Designing a minibinder against a Salicibibacter halophilus epimerase/dehydratase

The target, an NAD-dependent epimerase/dehydratase family protein from Salicibibacter halophilus: MNGLKEMTGSSLTQMRVLVIGAGGAARAVSTVLARHGVEQLAITNRTTARAAELKENLARYINVDVLDKPSARRLLSSFDLVINTTSLGMNEADALPMDIEDMKRDVYLSDLIYNPLQTRWLEIGQPKAKAIQNGLSMFIEQAALAYEIWTEKRADRVFMSRMIREEMEQNETKQ

The starting binder, 63 residues long: DEDLEFFLRKLEDYRRKVIRHVENSDDEEDDLRMILKAMRDLRDLARELGNDEVMFYFYYFLL

Co-folded model of the target and the binder:
Amino acid sequence: MNGLKEMTGSSLTQMRVLVIGAGGAARAVSTVLARHGVEQLAITNRTTARAAELKENLARYINVDVLDKPSARRLLSSFDLVINTTSLGMNEADALPMDIEDMKRDVYLSDLIYNPLQTRWLEIGQPKAKAIQNGLSMFIEQAALAYEIWTEKRADRVFMSRMIREEMEQNETKQ
Amino acid sequence: DEDLEFFLRKLEDYRRKVIRHVENSDDEEDDLRMILKAMRDLRDLARELGNDEVMFYFYYFLL
Repeated sequence: MNGLKEMTGSSLTQMRVLVIGAGGAARAVSTVLARHGVEQLAITNRTTARAAELKENLARYINVDVLDKPSARRLLSSFDLVINTTSLGMNEADALPMDIEDMKRDVYLSDLIYNPLQTRWLEIGQPKAKAIQNGLSMFIEQAALAYEIWTEKRADRVFMSRMIREEMEQNETKQ
Repeated sequence: DEDLEFFLRKLEDYRRKVIRHVENSDDEEDDLRMILKAMRDLRDLARELGNDEVMFYFYYFLL
């Protein structure tokens, strides 16, 4: 997860992290964070049973705090990094993955969604956050690594990023 | 896992298509567009399958 380290300056071991979601993407992100050794890892999900399964899977690396949404909301000011791993925000009519009004100042927000480039969740959080990150950087890195492994050629990540951003901006500004 | 096996077969199909395209192309921009499309299609497939193991593999192991 080089994108998170770039956003936070590689200080993840001192971060208190809240992951929203409990599916396969949440499992991947949470596993990386647990193996890296963050200060705190918490997971909130609509159904606590799936979050509890993640906690058991990760127990050998880190104690995971499983929080229902009211508890996650009450503790929100204690987290340094909040990550949305759900698909909520891909469609305009989607509910927010979580209300983040009570987050602390200078929080880092990461959303795995990259279409749209800025979800409503990120838009709401941006004025208070130290940095926001959409899922594009992670997607670009995955594609670049696959290209380099498959073809043994260097992938121009700057060009790849520009190409996707231009395509998405054209779709969003269709007037 | 049948969904995971299906996903992995599609992944290999895309891998071969990308390699073949790059071997026959002098257009680096088009080559990079091909890999981006392939990865987008694979992400869409993982979501369409609705299988947590496939999604886990896509984000964790597909490097």

The site is mostly helical. Binder helix 1 lies against target W150, while helix 2 covers a largely nonpolar surface that includes target F139, A143, Y147 and M160. Helix 3 reaches the target stretch from G23 to R35, along with target R50 and Q142.

Nothing here has been measured: all structures and outcomes are computed predictions. Each mutant is built on the working design, meaning the best so far, and compared with it. Mutations always refer to the binder.

E29→Q with I35→V: keep or toss, binding-wise?

Result: Either. Predicted binding is about the same. In binder helix 2, Q29 still rests against target F159, and the smaller V35 still reaches target A143, Y147 and W150, although binder D31 loses touch with Y147. These conservative swaps seem tolerated, but neither is carried forward.

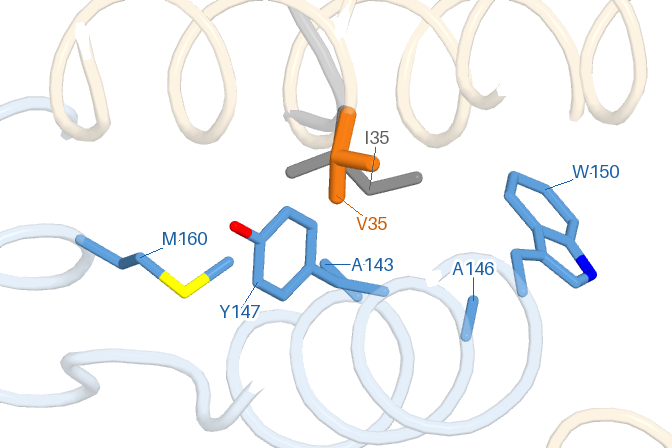
I35→V beside target A143, Y147 and W150, with the old side chain gray, the new one orange and target residues blue. These views use one predicted model apiece and draw its polar contacts as dashes; the discussion ignores those that don't recur across predictions.

Does binding rise after M55→E?

Result: No, it stays flat in the prediction. In binder helix 3, M55 lies against target G24. The glutamate hydrogen-bonds to that residue's backbone and also touches target A25, while binder L63 picks up target M138. The new bond may only repay the cost of taking a charged group out of water. The working design is unchanged.

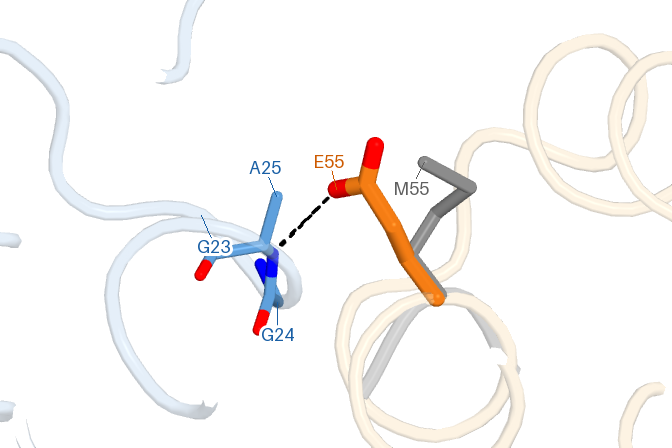
M55→E beside target G23, G24 and A25.

Which word fits binding after I35→M with R40→Q: stronger or weaker?

Result: Stronger, as modelled. Binder M35 keeps the isoleucine's contacts with target A143, Y147 and W150 and adds A146. Further along helix 2, position 40 trades a salt bridge with target E167 for contact with target F139, and binder V22 gains target Y147. A long, flexible methionine may fill this nonpolar hollow better, though either mutation could be responsible. Both enter the working design.

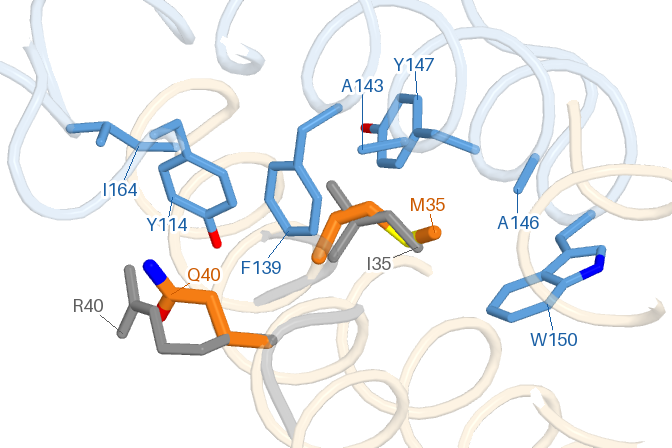
I35→M and R40→Q among target F139, A143, A146, Y147 and W150.

Y14→K with M35→H: keep or toss?

Result: Either. Computed binding hardly moves. In binder helix 1, Y14 only grazes target W150, and the lysine finds no lasting partner. Binder H35 retains the methionine's neighbours and adds hydrogen bonding to the target backbone at A143 and Y147, while binder D31 loses Y147. Histidine appears to be a workable substitute, but the working design retains Y14 and M35.

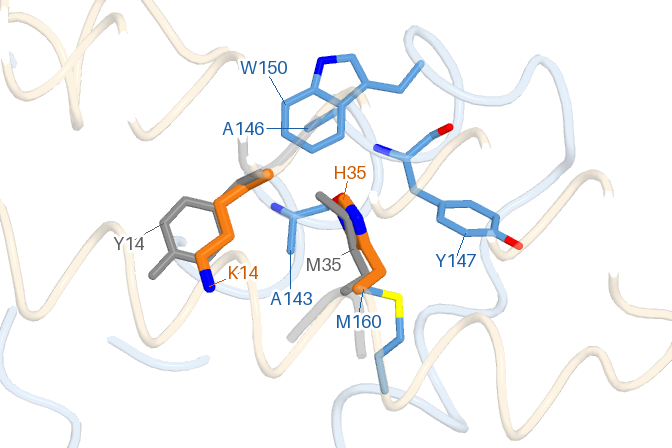
The M35→H and Y14→K mutant, with target A143, A146, Y147 and W150.

Does binding rise after V22→L with F56→T?

Result: No, it is predicted to fall. In binder helix 1, L22 holds on to target T151 and K153 but loses Y147. In helix 3, F56 covers target G24, R27 and A28; threonine gives up A28 and hydrogen-bonds to the G24 backbone. Binder R43 gains a hydrogen bond to target Y114, but binder E53 loses its salt bridge to target R27. The new bonds apparently cannot offset the losses, and both mutations are dropped.

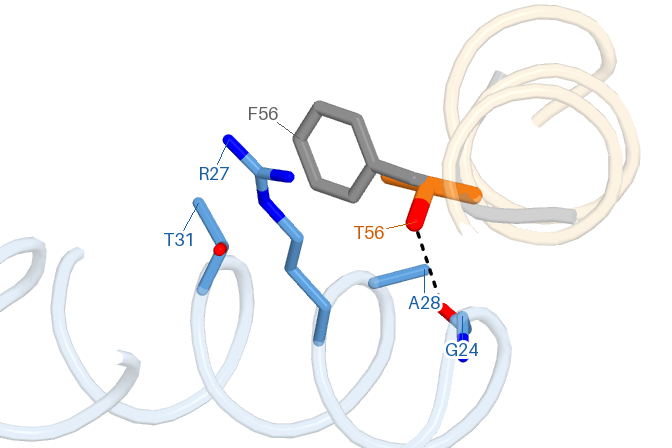
F56→T beside target G24, R27, A28 and T31.

Is the L63→P mutant's binding stronger or weaker?

Result: Stronger, by prediction. As leucine, the binder's last residue touches target Q142. As proline it sits against target L145, A146 and I149, and binder L62 gains a backbone hydrogen bond to Q142. Proline restricts the backbone, which may settle the tail against this nonpolar patch. P63 joins the working design.

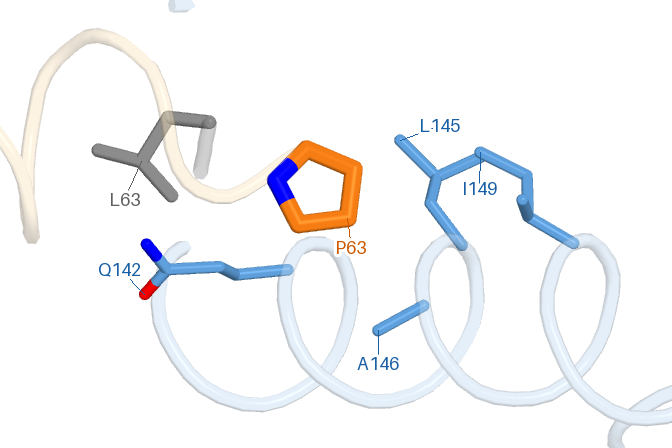
L63→P with target Q142, L145, A146 and I149, the old binder laid onto the new pose.

I19→V with M55→H: keep or toss?

Result: Toss; predicted binding worsens. Binder position 19, in helix 1, still meets target W150, and position 55 still meets target G24. With the same partners before and after, the contacts do not explain the decline.

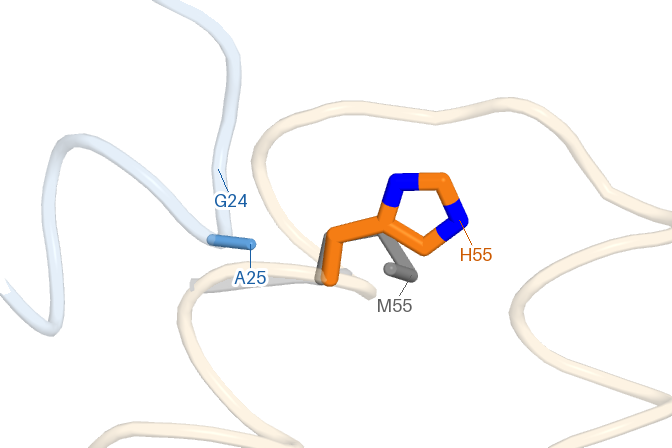
M55→H beside target G24 and A25.

Does binding go up after M35→S with M39→I?

Result: No, modelled binding goes down. Binder S35 hydrogen-bonds to the backbone of target A143 and touches Y147, but no longer reaches A146 or W150. One helical turn away, binder I39 keeps target F139 and A143 and loses Q142. Elsewhere, binder V22 loses target Y147, while binder L36 and D52 gain contacts. Serine is probably too small for the hollow that methionine fills. Neither mutation is kept.

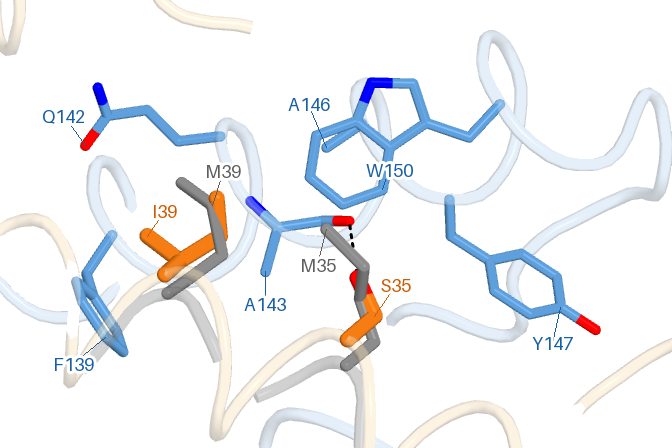
M35→S and M39→I among target F139, Q142, A143, Y147 and W150.

Which describes binding after R15→Y with F56→M: stronger or weaker?

Result: Much weaker, as computed. Binder Y15 lies against target W150 as the arginine does, and M56 keeps target G24, R27 and A28. The changes appear elsewhere: binder V22 loses target Y147, binder M35 loses target A143, and binder E53 loses its salt bridge to target R27. New contacts from binder I19 and F58 evidently do not compensate. The helices may sit less well, through either mutation, and both are discarded.

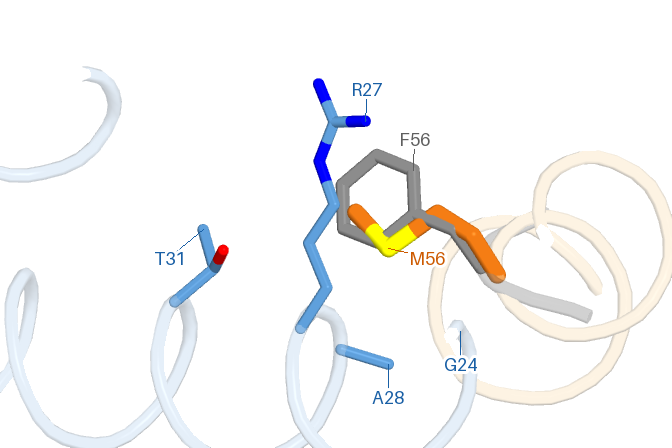
F56→M beside target G24, R27, A28 and T31.

M35→H with M39→I: keep or toss, for binding?

Result: Either. Expected binding is about level, so the working design stands. Binder H35 again hydrogen-bonds to the target backbone while reaching A146 and W150. Binder I39 exchanges target Q142 for W150, and binder Y60 loses its hydrogen bond to target R35. This mutant differs from the earlier serine mutant only at binder position 35, which points to serine as the liability there, probably because of its size.

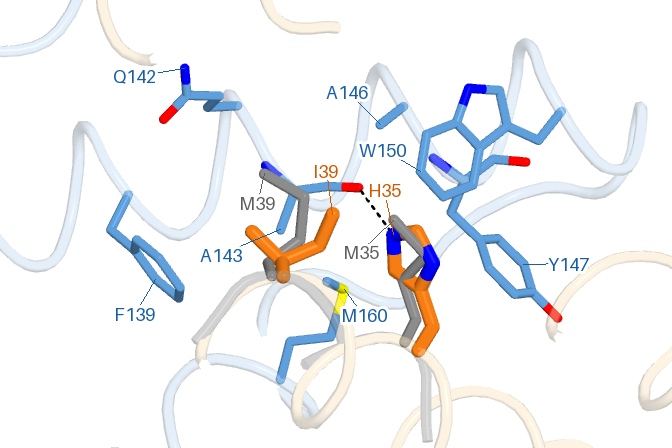
M35→H and M39→I among target F139, A143, A146, Y147 and W150.

Does binding rise after L32→M with F56→S?

Result: No, it falls sharply in the prediction. In binder helix 2, M32 preserves the leucine's contacts with target Y147, A155, D156, F159 and M160. Binder S56, however, keeps only target G24, letting go of R27 and A28. Despite some gains elsewhere, binder V22, M35 and E53 suffer the same losses as in the F56→M mutant. Removing the aromatic ring is the likelier cause, though it is not isolated. The working design keeps L32 and F56.

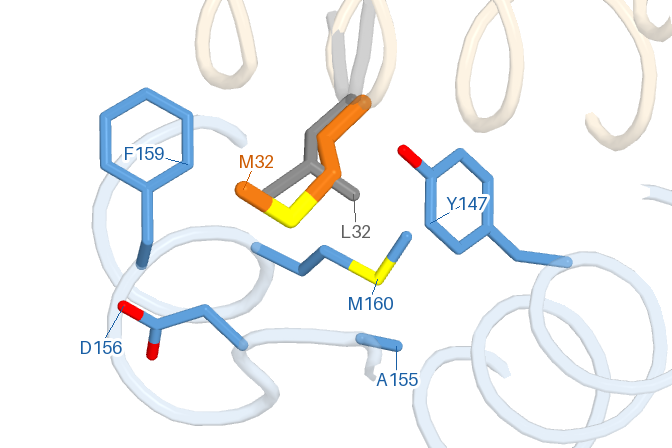
L32→M among target Y147, A155, D156, F159 and M160.

With R33→A and R47→L, is binding stronger or weaker?

Result: Neither; the prediction is about equal. In binder helix 2, A33 still touches target M163 and L47 still touches target M90. Neither arginine forms a salt bridge with the target, which may be why their charges seem dispensable. The working design stays as it is.

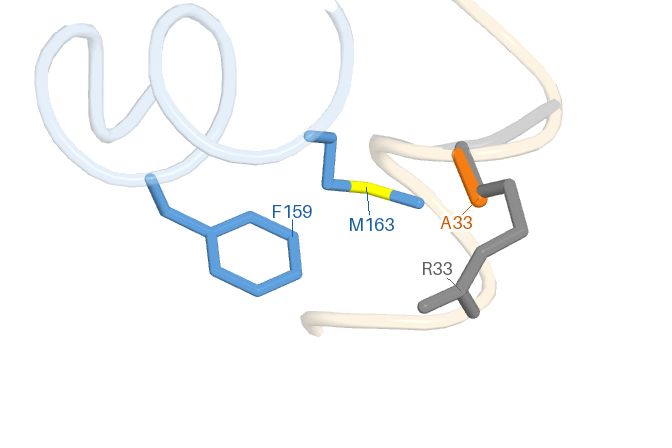
R33→A beside target F159 and M163.

R15→K with R33→K: keep or toss?

Result: Either. Modelled binding is essentially unaffected. Binder K15 stays against target W150, and K33 touches target F159 as well as M163. Lysine, like arginine, offers a long chain with a positive tip, so it plausibly does the same job. Neither is adopted.

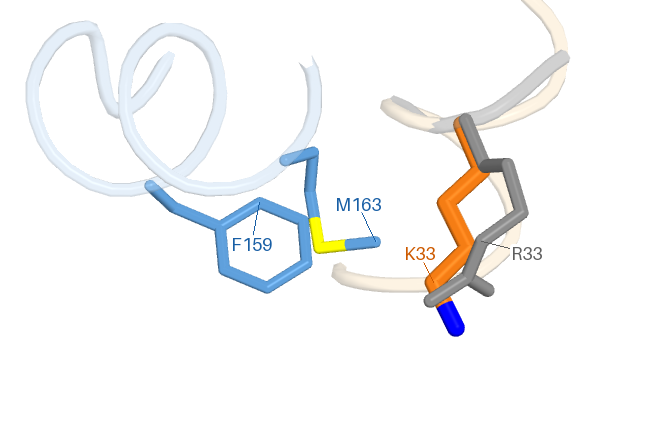
R33→K beside target F159 and M163.

Does binding increase after D52→E?

Result: No, computed binding stays flat. Either acid at this position in binder helix 3 touches target G23 and forms a salt bridge with target R50. The pairing seems to accommodate the extra length, and D52 stays.

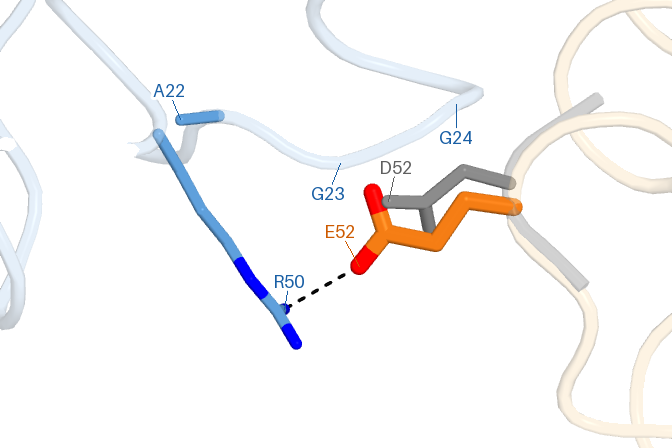
D52→E beside target A22, G23, G24 and R50.

Stronger or weaker: which fits the L36→V mutant's binding?

Result: Neither; it is predicted to be about equal. In the middle of binder helix 2, valine meets target M160, M163 and I164 just as leucine does. A smaller nonpolar side chain apparently suffices for this greasy patch. The working design retains L36.

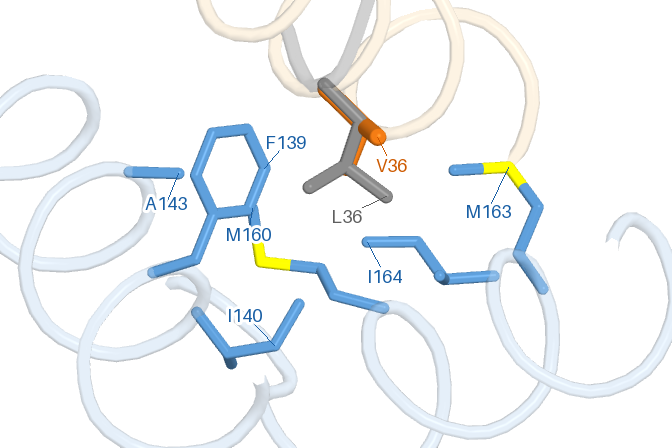
L36→V among target F139, M160, M163 and I164.

L36→E with D52→S: keep or toss?

Result: Toss; predicted binding worsens greatly. Binder E36 keeps only target M163, losing M160 and I164. Binder S52 gives up target G23 and the salt bridge to R50, and merely brushes G24. The binder shifts on the target, and its M35 loses target A143. A charge on a nonpolar patch and a broken ion pair could each do harm, and this mutant cannot separate them.

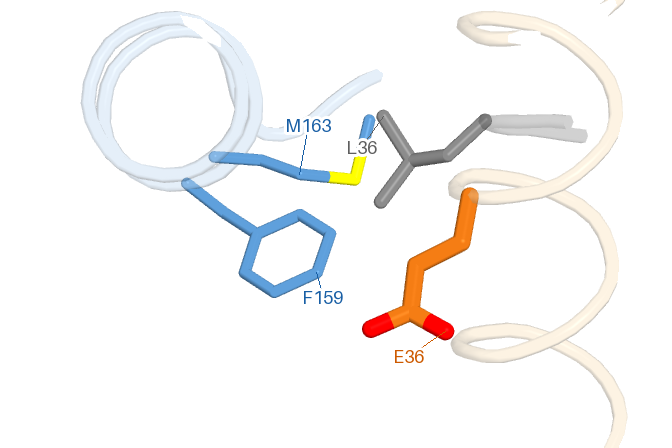
L36→E with target F159 and M163, the old binder laid onto the new pose.

Does binding rise after E28→S with M55→E?

Result: Yes, it rises in the prediction. In binder helix 2, E28 only skims target R154, and serine makes no steady contact. Binder E55 hydrogen-bonds to the backbone of target G24 and A25, and binder R43 gains a hydrogen bond to the backbone of target L112. Target G24 and A25 begin a helix, where free backbone NH groups can welcome an acid. Yet M55→E alone makes little difference in the starting design, so the gain may depend on E28→S or on the mutations adopted since. Both are kept.

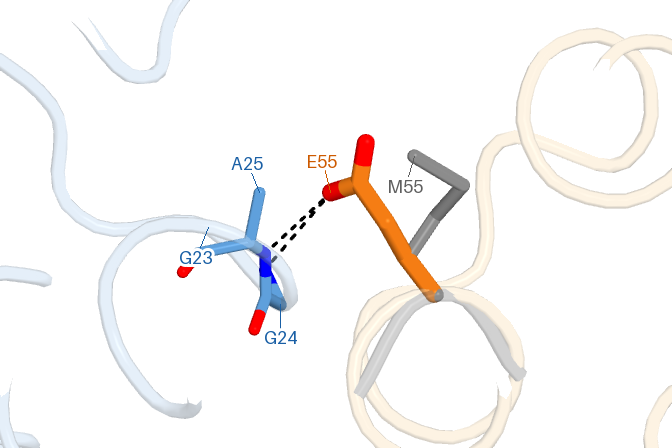
M55→E beside target G23, G24 and A25.

This mutant is the best overall, carrying E28→S, I35→M, R40→Q, M55→E and L63→P. It is predicted to bind far better than the starting design, and its interface is modelled with confidence.

The final sequence: DEDLEFFLRKLEDYRRKVIRHVENSDDSEDDLRMMLKAMQDLRDLARELGNDEVEFYFYYFLP

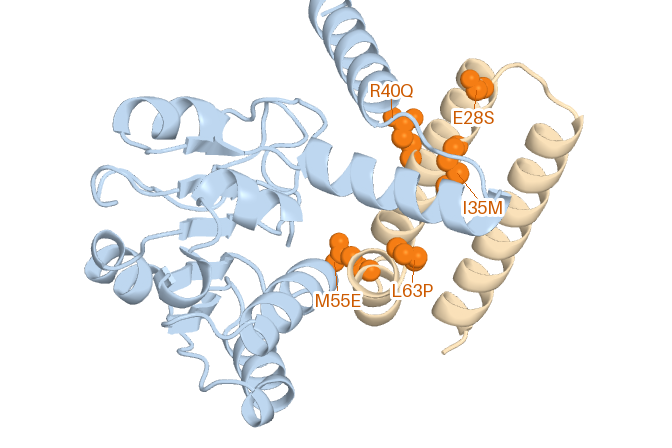
The whole final complex, with the target pale blue, the binder pale orange and side chains that differ from the start as orange spheres.

The predictions favor a nonpolar core, with binder L11, V18 and I19 around target W150, and binder L32, M35, L36 and M39 across the surface formed by target F139, A143, Y147 and M160. Binder position 35 suits methionine or histidine, which reach target A146 and W150, and position 36 accepts leucine or valine. Proline is favored over leucine at binder position 63, near target I149.

On binder helix 3, the predictions favor phenylalanine at 56, against target G24, R27 and A28. Every mutant that replaces it fares worse, although each carries a second mutation. The best design also has an acid at binder position 52 facing target R50, and glutamate at 55 facing the backbone of target G24 and A25. Binder positions 29, 33 and 47 appear tolerant.

The changes to avoid, as inferred from paired mutations, are replacing binder F56, shrinking position 35 to serine, and charging position 36 while removing the acid at 52. The pairing of I19→V with M55→H is also disfavored. An added hydrogen bond does not by itself promise better predicted binding, especially when it costs nonpolar contact.